Researcher: The target is a nucleotidyltransferase family protein from a Lentisphaerota bacterium: MKDKQQILSLFESNGGLLRRLGVMRIGLFGSVARGDATRDSDVDVLVEFTRAGHTFDNFNRLCDFLEANIGMNYDLITPQSLKPRVRQKVANEVQYAAFAG

The starting antibody Fv, numbered sequentially along its heavy (HC) and light (LC) chains, is: VH: QVQLVESGGGVVQPGGSLRLSCAASGFTFSKYFMHWVRQVPGKGLEWVAIILKGRSLQYYADSVQGRFTISRDNSKKTLFLRMNSLRAEDTAVYYCAKNDRDATAGGYWGQGTLVTVSS VL: DIQMTQSPSTLSASVGDRVTITCRASQGISKYLAWYQQKPGKAPKLLIYKASNLQSGVPSRFSGSGSGTEFTLTITSLQPEDFATYYCQQYEFEYTFGQGTKVEIK

In silico complex, binder last:
């Protein structure tokens, strides 16, 4: 299973594809980001799309990318889908991939 | 042979709750978005909710936001709709639908289950 | 939310006629539009997806066109089995349906 740095590097090296899908920011949180993941842990992925890229087609294509590169043990989340208390906890812990500019 | 079979419909009083189920077969359930669409008899179609193929993303029509909860059990290939605080205007046939392979509209639909909300 | 408006609401036609139904979106939806046929007591059937792509098993007399905000479903030679209600639907984000067009025998 890939660790935090392997997954962030994957996102960074695929920045062109992710931008074409309308991804504005993508990051990791949860046990993988904290460094306490086990083999049964999900990879918790936080994504923000541009307004134009916020489509179900692009969500599906991002899911396909994650399945192909991370496997089936991931959970894809947007900030808007989180309750306020959880959103604040996630905001304190999330580590975003750095896209070239 | 995609099959979608809805169950759990019935008659309920306003303010009541109901849980619908949709048993799926004939496709890899976890690879598809699933959704509920409803139709008041003799009226048009209204989208209700969708759940993406991950566990955490769901979206709802404004008319049901905060009252309905869509969920899925990928191991049992089952889609659910928990409906709380039911109103007369929630009376409809509820369809379970599977997206087509490109995350489009519902390419396959169940036969529907009737929910009647009346006092 | 994106509103979908169909025109006309009801259409009377004869077998063999060319039938055109239009659908307007309140904002641009690119080509994320589907058309459905529904007969009384039955679930809707997908005819067209991505504005112009024919679903498998749908007769070639059905066609779709448009992008952005304006879309058209055309039936080039109406058959007896085509008398039904037709719905457009956007699926760019958080699906919405048009109100339907009932095609009746003249």
């Amino acid at each position: 299973m890939k660790d935090k740095q392997q997954i962030l590097s994957l996102f960074e090296s695929n920045g062109g594809l992710l931008r074409r899908l309308g991804v504005m920011r993508i990051g990791l949180f949860g046990s993988v980001a904290r460094g306490d993941a086990t083999r049964d842990s999900d990879v918790d992925v936080l994504v923000e799309f541009t307004r134009a890229g916020h489509t179900f087609d692009n969500f599906n294509r991002l899911c396909d990318f994650l399945e192909a590169n991370i496997g089936m043990n991931y959970d894809l989340i947007t900030p808007q889908s989180l309750k306020p208390r959880v959103r604040q906890k996630v905001a304190n812990e999330v580590q975003y991939a750095a896209f070239a500019g | 042979q995609v099959q979608l079979v809805e169950s759990g419909g019935g008659v309920v009083q306003p303010g009541g709750s109901l849980r619908l189920s949709c048993a799926a077969s004939g496709f890899t359930f976890s690879k598809y978005f699933m959704h509920w669409v409803r139709q008041v008899p003799g009226k048009g179609l209204e989208w209700v909710a969708i759940i993406l193929k991950g566990r955490s993303l769901q979206y709802y029509a404004d008319s049901v936001q905060g009252r309905f909860t869509i969920s899925r059990d990928n191991s049992k290939k089952t889609l659910f709709l928990r409906m709380n605080s039911l109103r007369a205007e929630d009376t409809a046939v509820y369809y379970c639908a599977k997206n087509d392979r490109d995350a489009t509209a519902g390419g396959y639909w169940g036969q529907g289950t009737l929910v009647t909300v009346s006092s | 939310d994106i509103q979908m408006t169909q025109s006309p609401s009801t259409l009377s036609a004869s077998v063999g006629d060319r039938v055109t139904i239009t659908c307007r979106a309140s904002q641009g939806i690119s080509k994320y539009l589907a058309w459905y046929q529904q007969k009384p007591g039955k679930a809707p059937k997908l005819l067209i997806y991505k504005a112009s792509n024919l679903q498998s098993g749908v007769p070639s007399r059905f066609s779709g066109s448009g992008s952005g905000t304006e879309f058209t479903l055309t039936i080039t030679s109406l058959q007896p089995e085509d008398f039904a209600t037709y719905y457009c639907q956007q699926y760019e984000f958080e699906y919405t349906f048009g109100q339907g067009t009932k095609v009746e025998i003249k």

Modeller: Every structure and binding outcome here is computed, not measured.

Researcher: Is the LC E94W variant worth synthesizing if my goal is tighter binding?

Modeller: No, it is predicted to bind far worse, so the starting design stays. LC E94 only grazes target F56. The tryptophan variant cannot be placed reliably on the target, so it has no contacts to compare. The bulky ring may crowd the residues around F56.

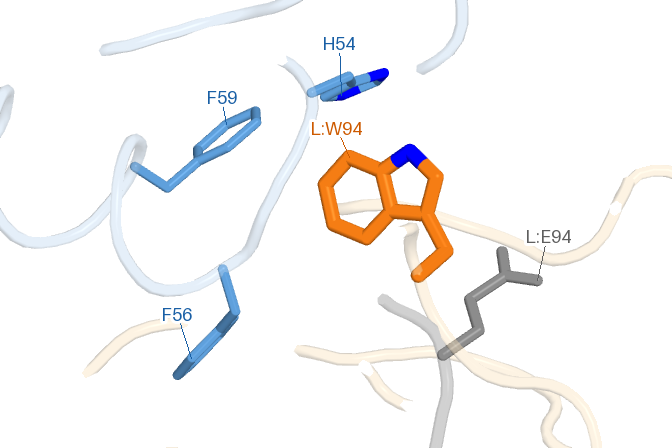
LC E94W near target H54, F56 and F59, with the old side chain gray, the new one orange and the target's residues blue. Dashes in these pictures mark polar contacts in a single prediction; the text follows the consensus of the predictions, so the two can differ.

Researcher: Is HC F33L with HC R101T better, worse or the same as the best design so far?

Modeller: Worse in the prediction, so neither is kept. HC F33 lies against target F56, F59 and N60, whereas leucine just brushes N60. HC position 101 loses its own faint contact with N60, and two backbone hydrogen bonds to target D75 disappear. Losing the aromatic packing is a plausible cause, though the mutations come together.

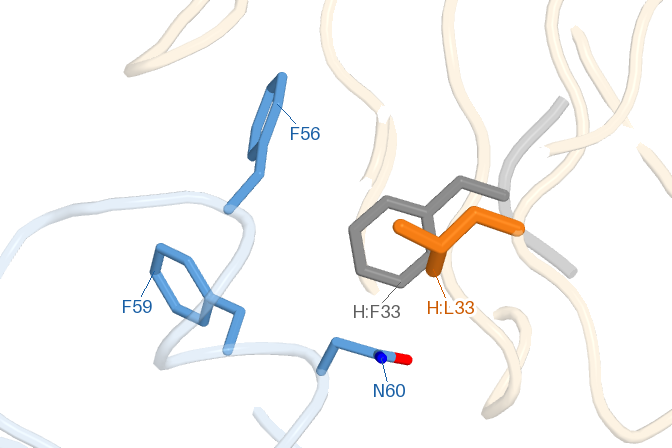
HC F33L beside target F56, F59 and N60.

Researcher: Does HC S56R with HC A103S leave the target bound more firmly?

Modeller: No, about as firmly in the model, and the starting design remains. HC S56 hydrogen bonds to target D75. Arginine rests against D75 and I77 without those bonds and forms no salt bridge. HC position 103 has no lasting contact either way, while HC T104 gains one with target F56. The gains and losses may cancel.

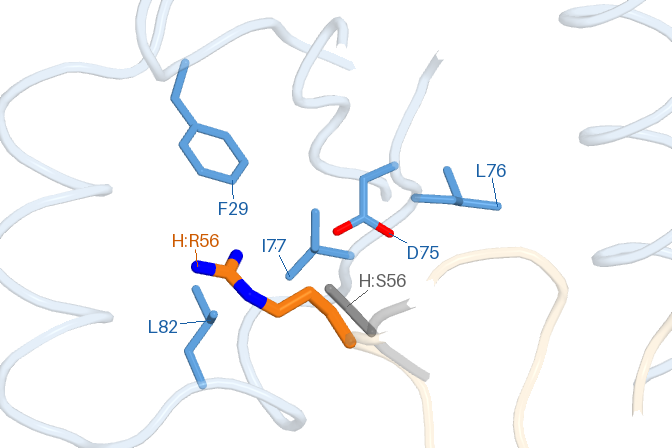
HC S56R with target D75, L76 and I77.

Researcher: Would HC L52M be worth making?

Modeller: No, it is expected to bind worse, so leucine stays. HC L52 touches target F59, and methionine reaches F56 as well. However, HC L57 loses its contacts with target L76, I77 and T78. The longer side chain seems to gain one contact at a neighbour's expense.

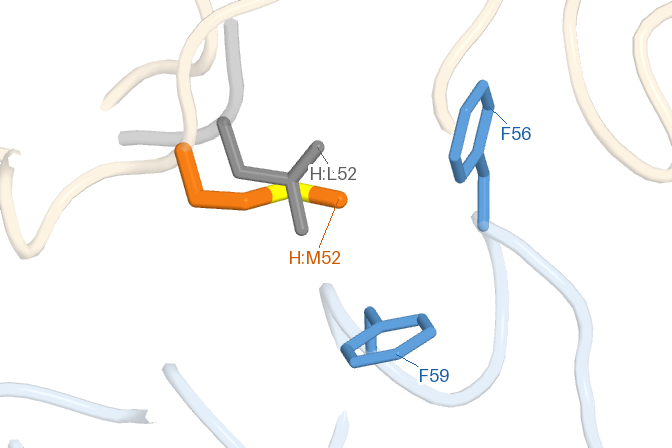
HC L52M next to target F56 and F59.

Researcher: How does HC K53R with LC E92R compare?

Modeller: It is predicted to be better and becomes the best design so far. HC R53 keeps lysine's contacts with target N60 and C63 and its salt bridges to D64 and E67. Its guanidinium group offers more donors, and it adds a hydrogen bond to the N60 backbone. LC R92 preserves the contacts with target T55 and the F56 backbone, and adds hydrogen bonds to the backbone of R51 and A52. Either mutation could account for the gain, which comes despite two lost backbone bonds to target D75.

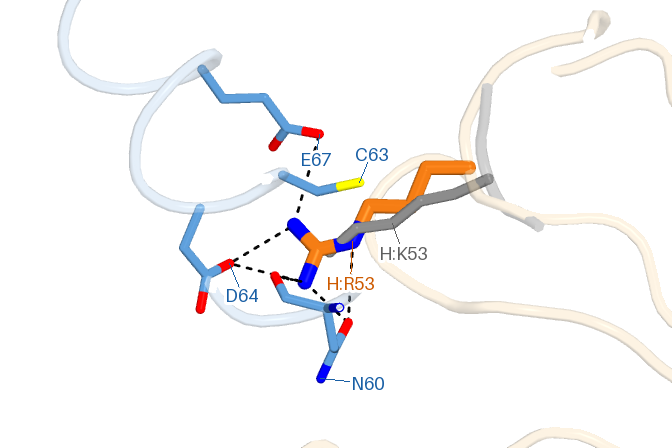
HC K53R among target N60, C63, D64 and E67.

Researcher: Does adding HC S56I and LC Y95D give a firmer hold?

Modeller: No, the modelled hold is weaker, and both are dropped. Isoleucine touches target D75 and I77 but cannot supply serine's hydrogen bond to D75. LC Y95 sits against target F56, which aspartate scarcely reaches, and LC F93 loses contact with target F59. Which loss matters more is unclear.

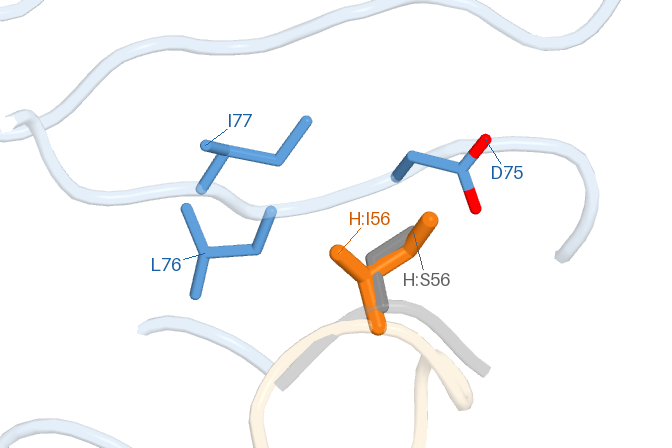
HC S56I beside target D75, L76 and I77.

Researcher: Is HC G54P worth synthesizing?

Modeller: Yes, it is predicted to bind better and is now the best design so far. Glycine makes no lasting contact, while the proline ring settles against target Y74. HC K31 now meets target M72, and HC S56 regains its backbone bond to D75, although LC F93 loses target F59. Proline restricts the backbone, so it may also hold CDR-H2 in a favorable shape.

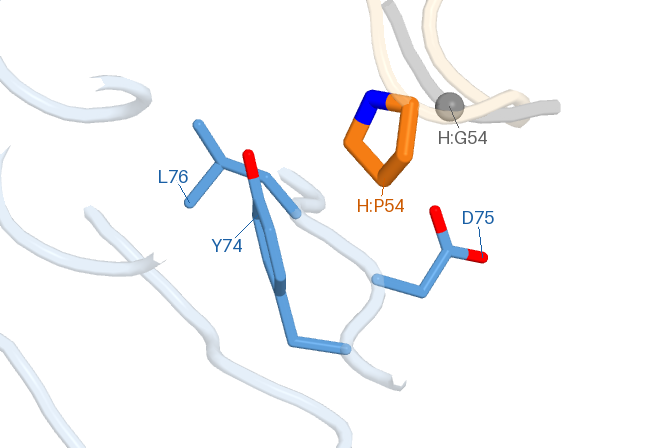
HC G54P with target Y74, D75 and L76.

Researcher: Is HC R53K with HC Y59S better, worse or the same?

Modeller: Far worse by prediction, with no dependable binding position, so both are discarded. HC R53 engages target N60, C63, D64 and E67, and HC Y59 lies against target F56. Lysine is compatible with binding in the starting model, so suspicion falls on losing the tyrosine ring, but this variant does not isolate it.

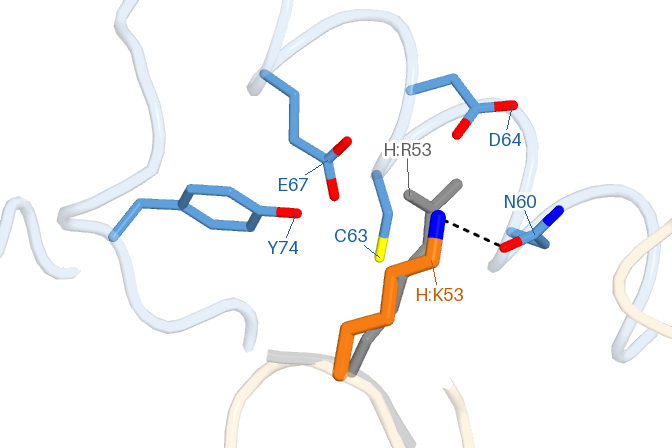
HC R53K near target N60, C63, D64 and E67.

Researcher: Does LC Y32M bind the target more firmly than the best design so far?

Modeller: No, less firmly in the model, so tyrosine stays. LC Y32 both rests against target D57 and hydrogen bonds to it. Methionine has no hydroxyl and keeps neither contact, which likely explains the decline.

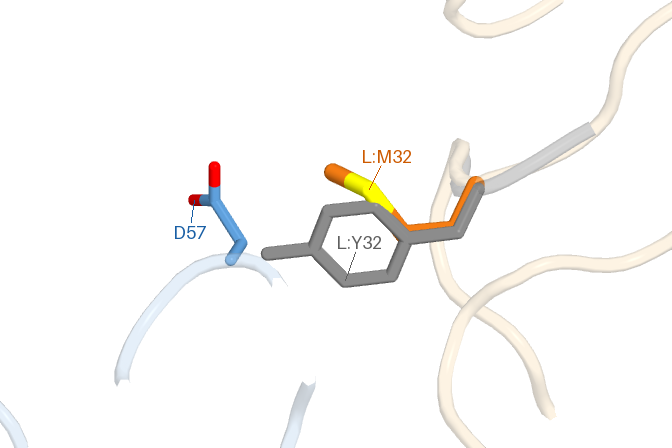
LC Y32M beside target D57.

Researcher: Should I make HC P54I with HC R101N?

Modeller: No, it is expected to bind worse, and neither is retained. Isoleucine still touches target Y74, and asparagine keeps the backbone hydrogen bond that HC position 101 now makes to target N60. LC R92 gains a bond to the target R51 backbone, but HC K31 loses target M72, HC S56 its backbone bond to D75, and HC L57 its contact with T78. That fits a role for proline in shaping the loop, though R101N may contribute.

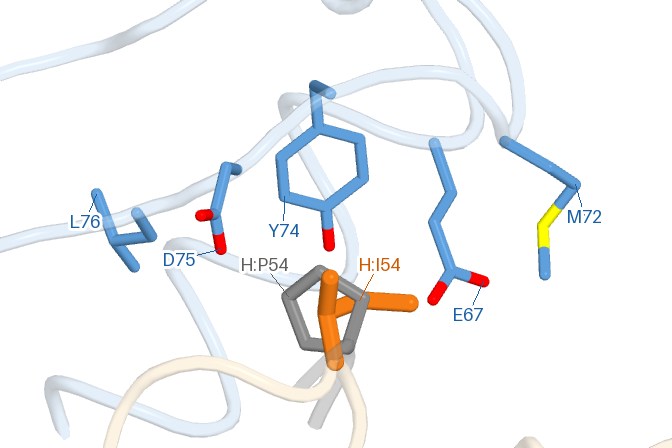
HC P54I with target M72, Y74, D75 and L76.

Researcher: Where does LC R92K with LC Y95F stand?

Modeller: About the same in the prediction, so the best design so far is unchanged. Lysine loses arginine's hydrogen bond to the target A52 backbone but keeps the T55 contact and the bond between its own backbone and that of F56. Phenylalanine meets target F56 as tyrosine does. Neither the A52 bond nor the tyrosine hydroxyl seems essential.

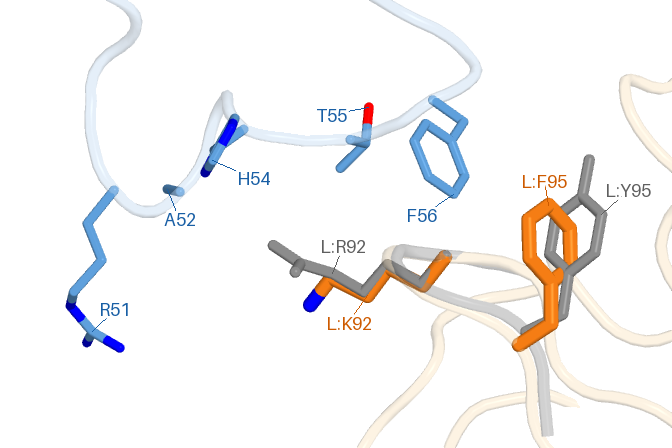
LC R92K and LC Y95F near target R51, A52, T55 and F56.

Researcher: Do HC K31F and HC R53H tighten the grip?

Modeller: No, predicted binding is far weaker, and both are set aside. The model finds no trustworthy arrangement for this complex. HC K31 touches target M72, and HC R53 pairs with target D64 and E67. Histidine is shorter and mostly neutral, so it probably cannot sustain those salt bridges. Phenylalanine removes another positive charge nearby and may share the blame.

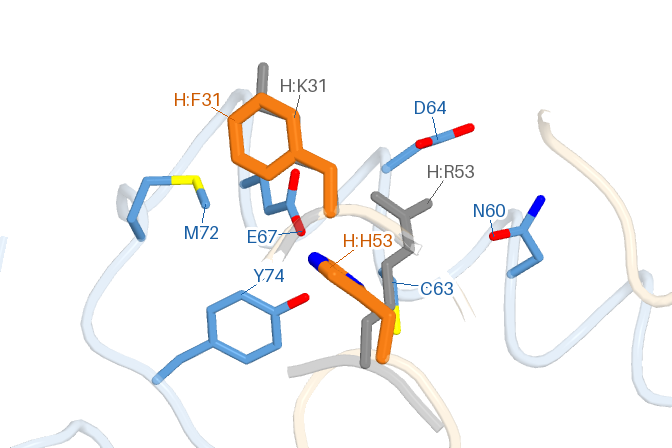
HC R53H and HC K31F, laid onto the earlier design's pose, near target N60, D64, E67 and M72.

Researcher: Is HC R55G with LC F93S worth making?

Modeller: No, it is predicted to bind far worse and is not kept. Glycine gives up the salt bridge to target D42, and serine loses phenylalanine's contacts with target H54, T55 and F56. The antibody shifts, also losing the contact of HC K31 with target M72, that of HC F33 with F56, and the HC S56 backbone bond to D75. Two anchors seem to go at once, and their effects cannot be separated.

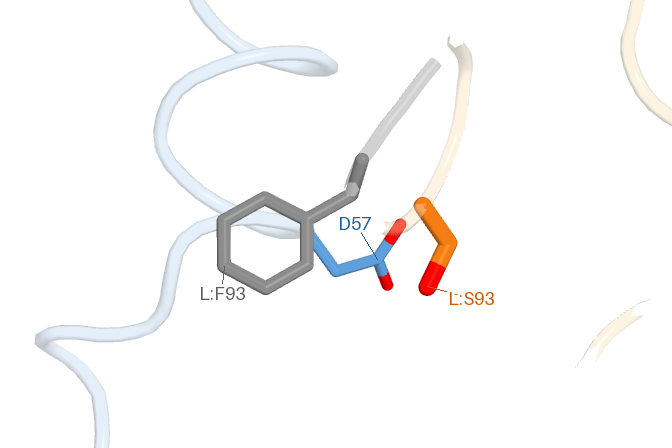
LC F93S near target D57, with the old binder laid onto the new pose.

Researcher: Is HC R55K with HC R101E better, worse or the same?

Modeller: About the same in the model, so both arginines stay. Lysine maintains the salt bridge to target D42, suggesting that either positive side chain serves. Glutamate loses the backbone bond to target N60, while HC T104 picks up target F56. HC position 101 appears fairly tolerant here.

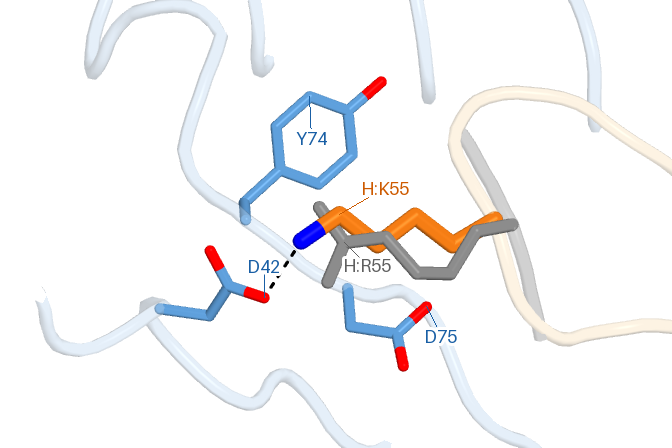
HC R55K with target D42, Y74 and D75.

Researcher: Do HC K31R and LC Y95E leave the target bound more firmly?

Modeller: Yes, more firmly by prediction, and both are carried forward. HC R31 keeps the contact with target M72 and adds a salt bridge to E67. LC E95 only skims target F56, so that ring contact is evidently dispensable here. The salt bridge is the likelier source of the gain, though neither mutation appears alone.

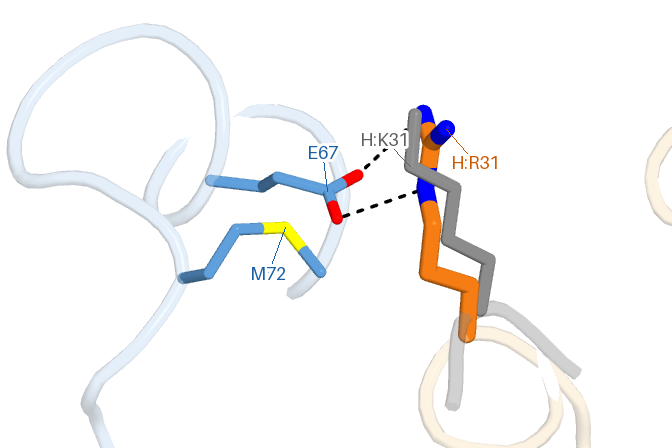
HC K31R beside target E67 and M72.

Researcher: Which design is best overall?

Modeller: The one carrying HC K31R, K53R and G54P with LC E92R and Y95E. Its modelled interface is confident, and it is predicted to bind far better than the start: VH: QVQLVESGGGVVQPGGSLRLSCAASGFTFSRYFMHWVRQVPGKGLEWVAIILRPRSLQYYADSVQGRFTISRDNSKKTLFLRMNSLRAEDTAVYYCAKNDRDATAGGYWGQGTLVTVSS VL: DIQMTQSPSTLSASVGDRVTITCRASQGISKYLAWYQQKPGKAPKLLIYKASNLQSGVPSRFSGSGSGTEFTLTITSLQPEDFATYYCQQYRFEETFGQGTKVEIK

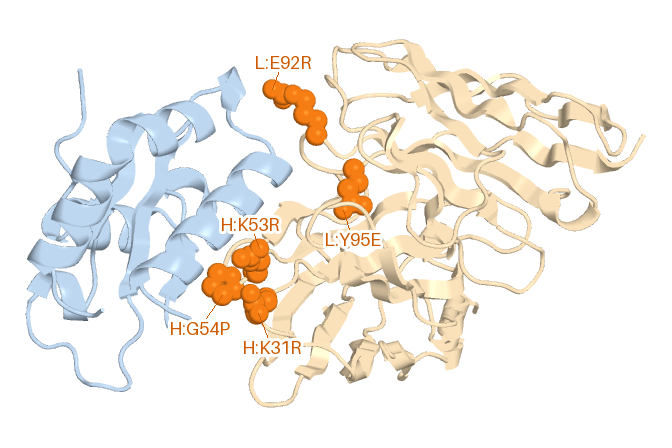
The whole final complex, with the target pale blue, the binder pale orange and side chains that differ from the start as orange spheres.

Researcher: What does this target want from a binder?

Modeller: The predictions favor a hydrophobic core with positive charges around it. Target F56 and F59 are covered by aromatic HC F33, HC Y59 and LC F93 and aliphatic HC I50, L52 and L57. Arginines at HC 31 and 53 meet the acidic patch of target D64 and E67, joined by HC R101 in the final model. Arginine or lysine suits HC 55, opposite target D42, and LC 92, beside target T55. Proline at HC 54 fits against target Y74, and LC Y32 offers a hydroxyl to target D57.

The predictions argue against tryptophan at LC 94 and methionine at HC 52 or LC 32. On the evidence of paired mutations only, they also discourage shrinking the core aromatics, replacing the proline, or removing the positive charge at HC 53 or 55.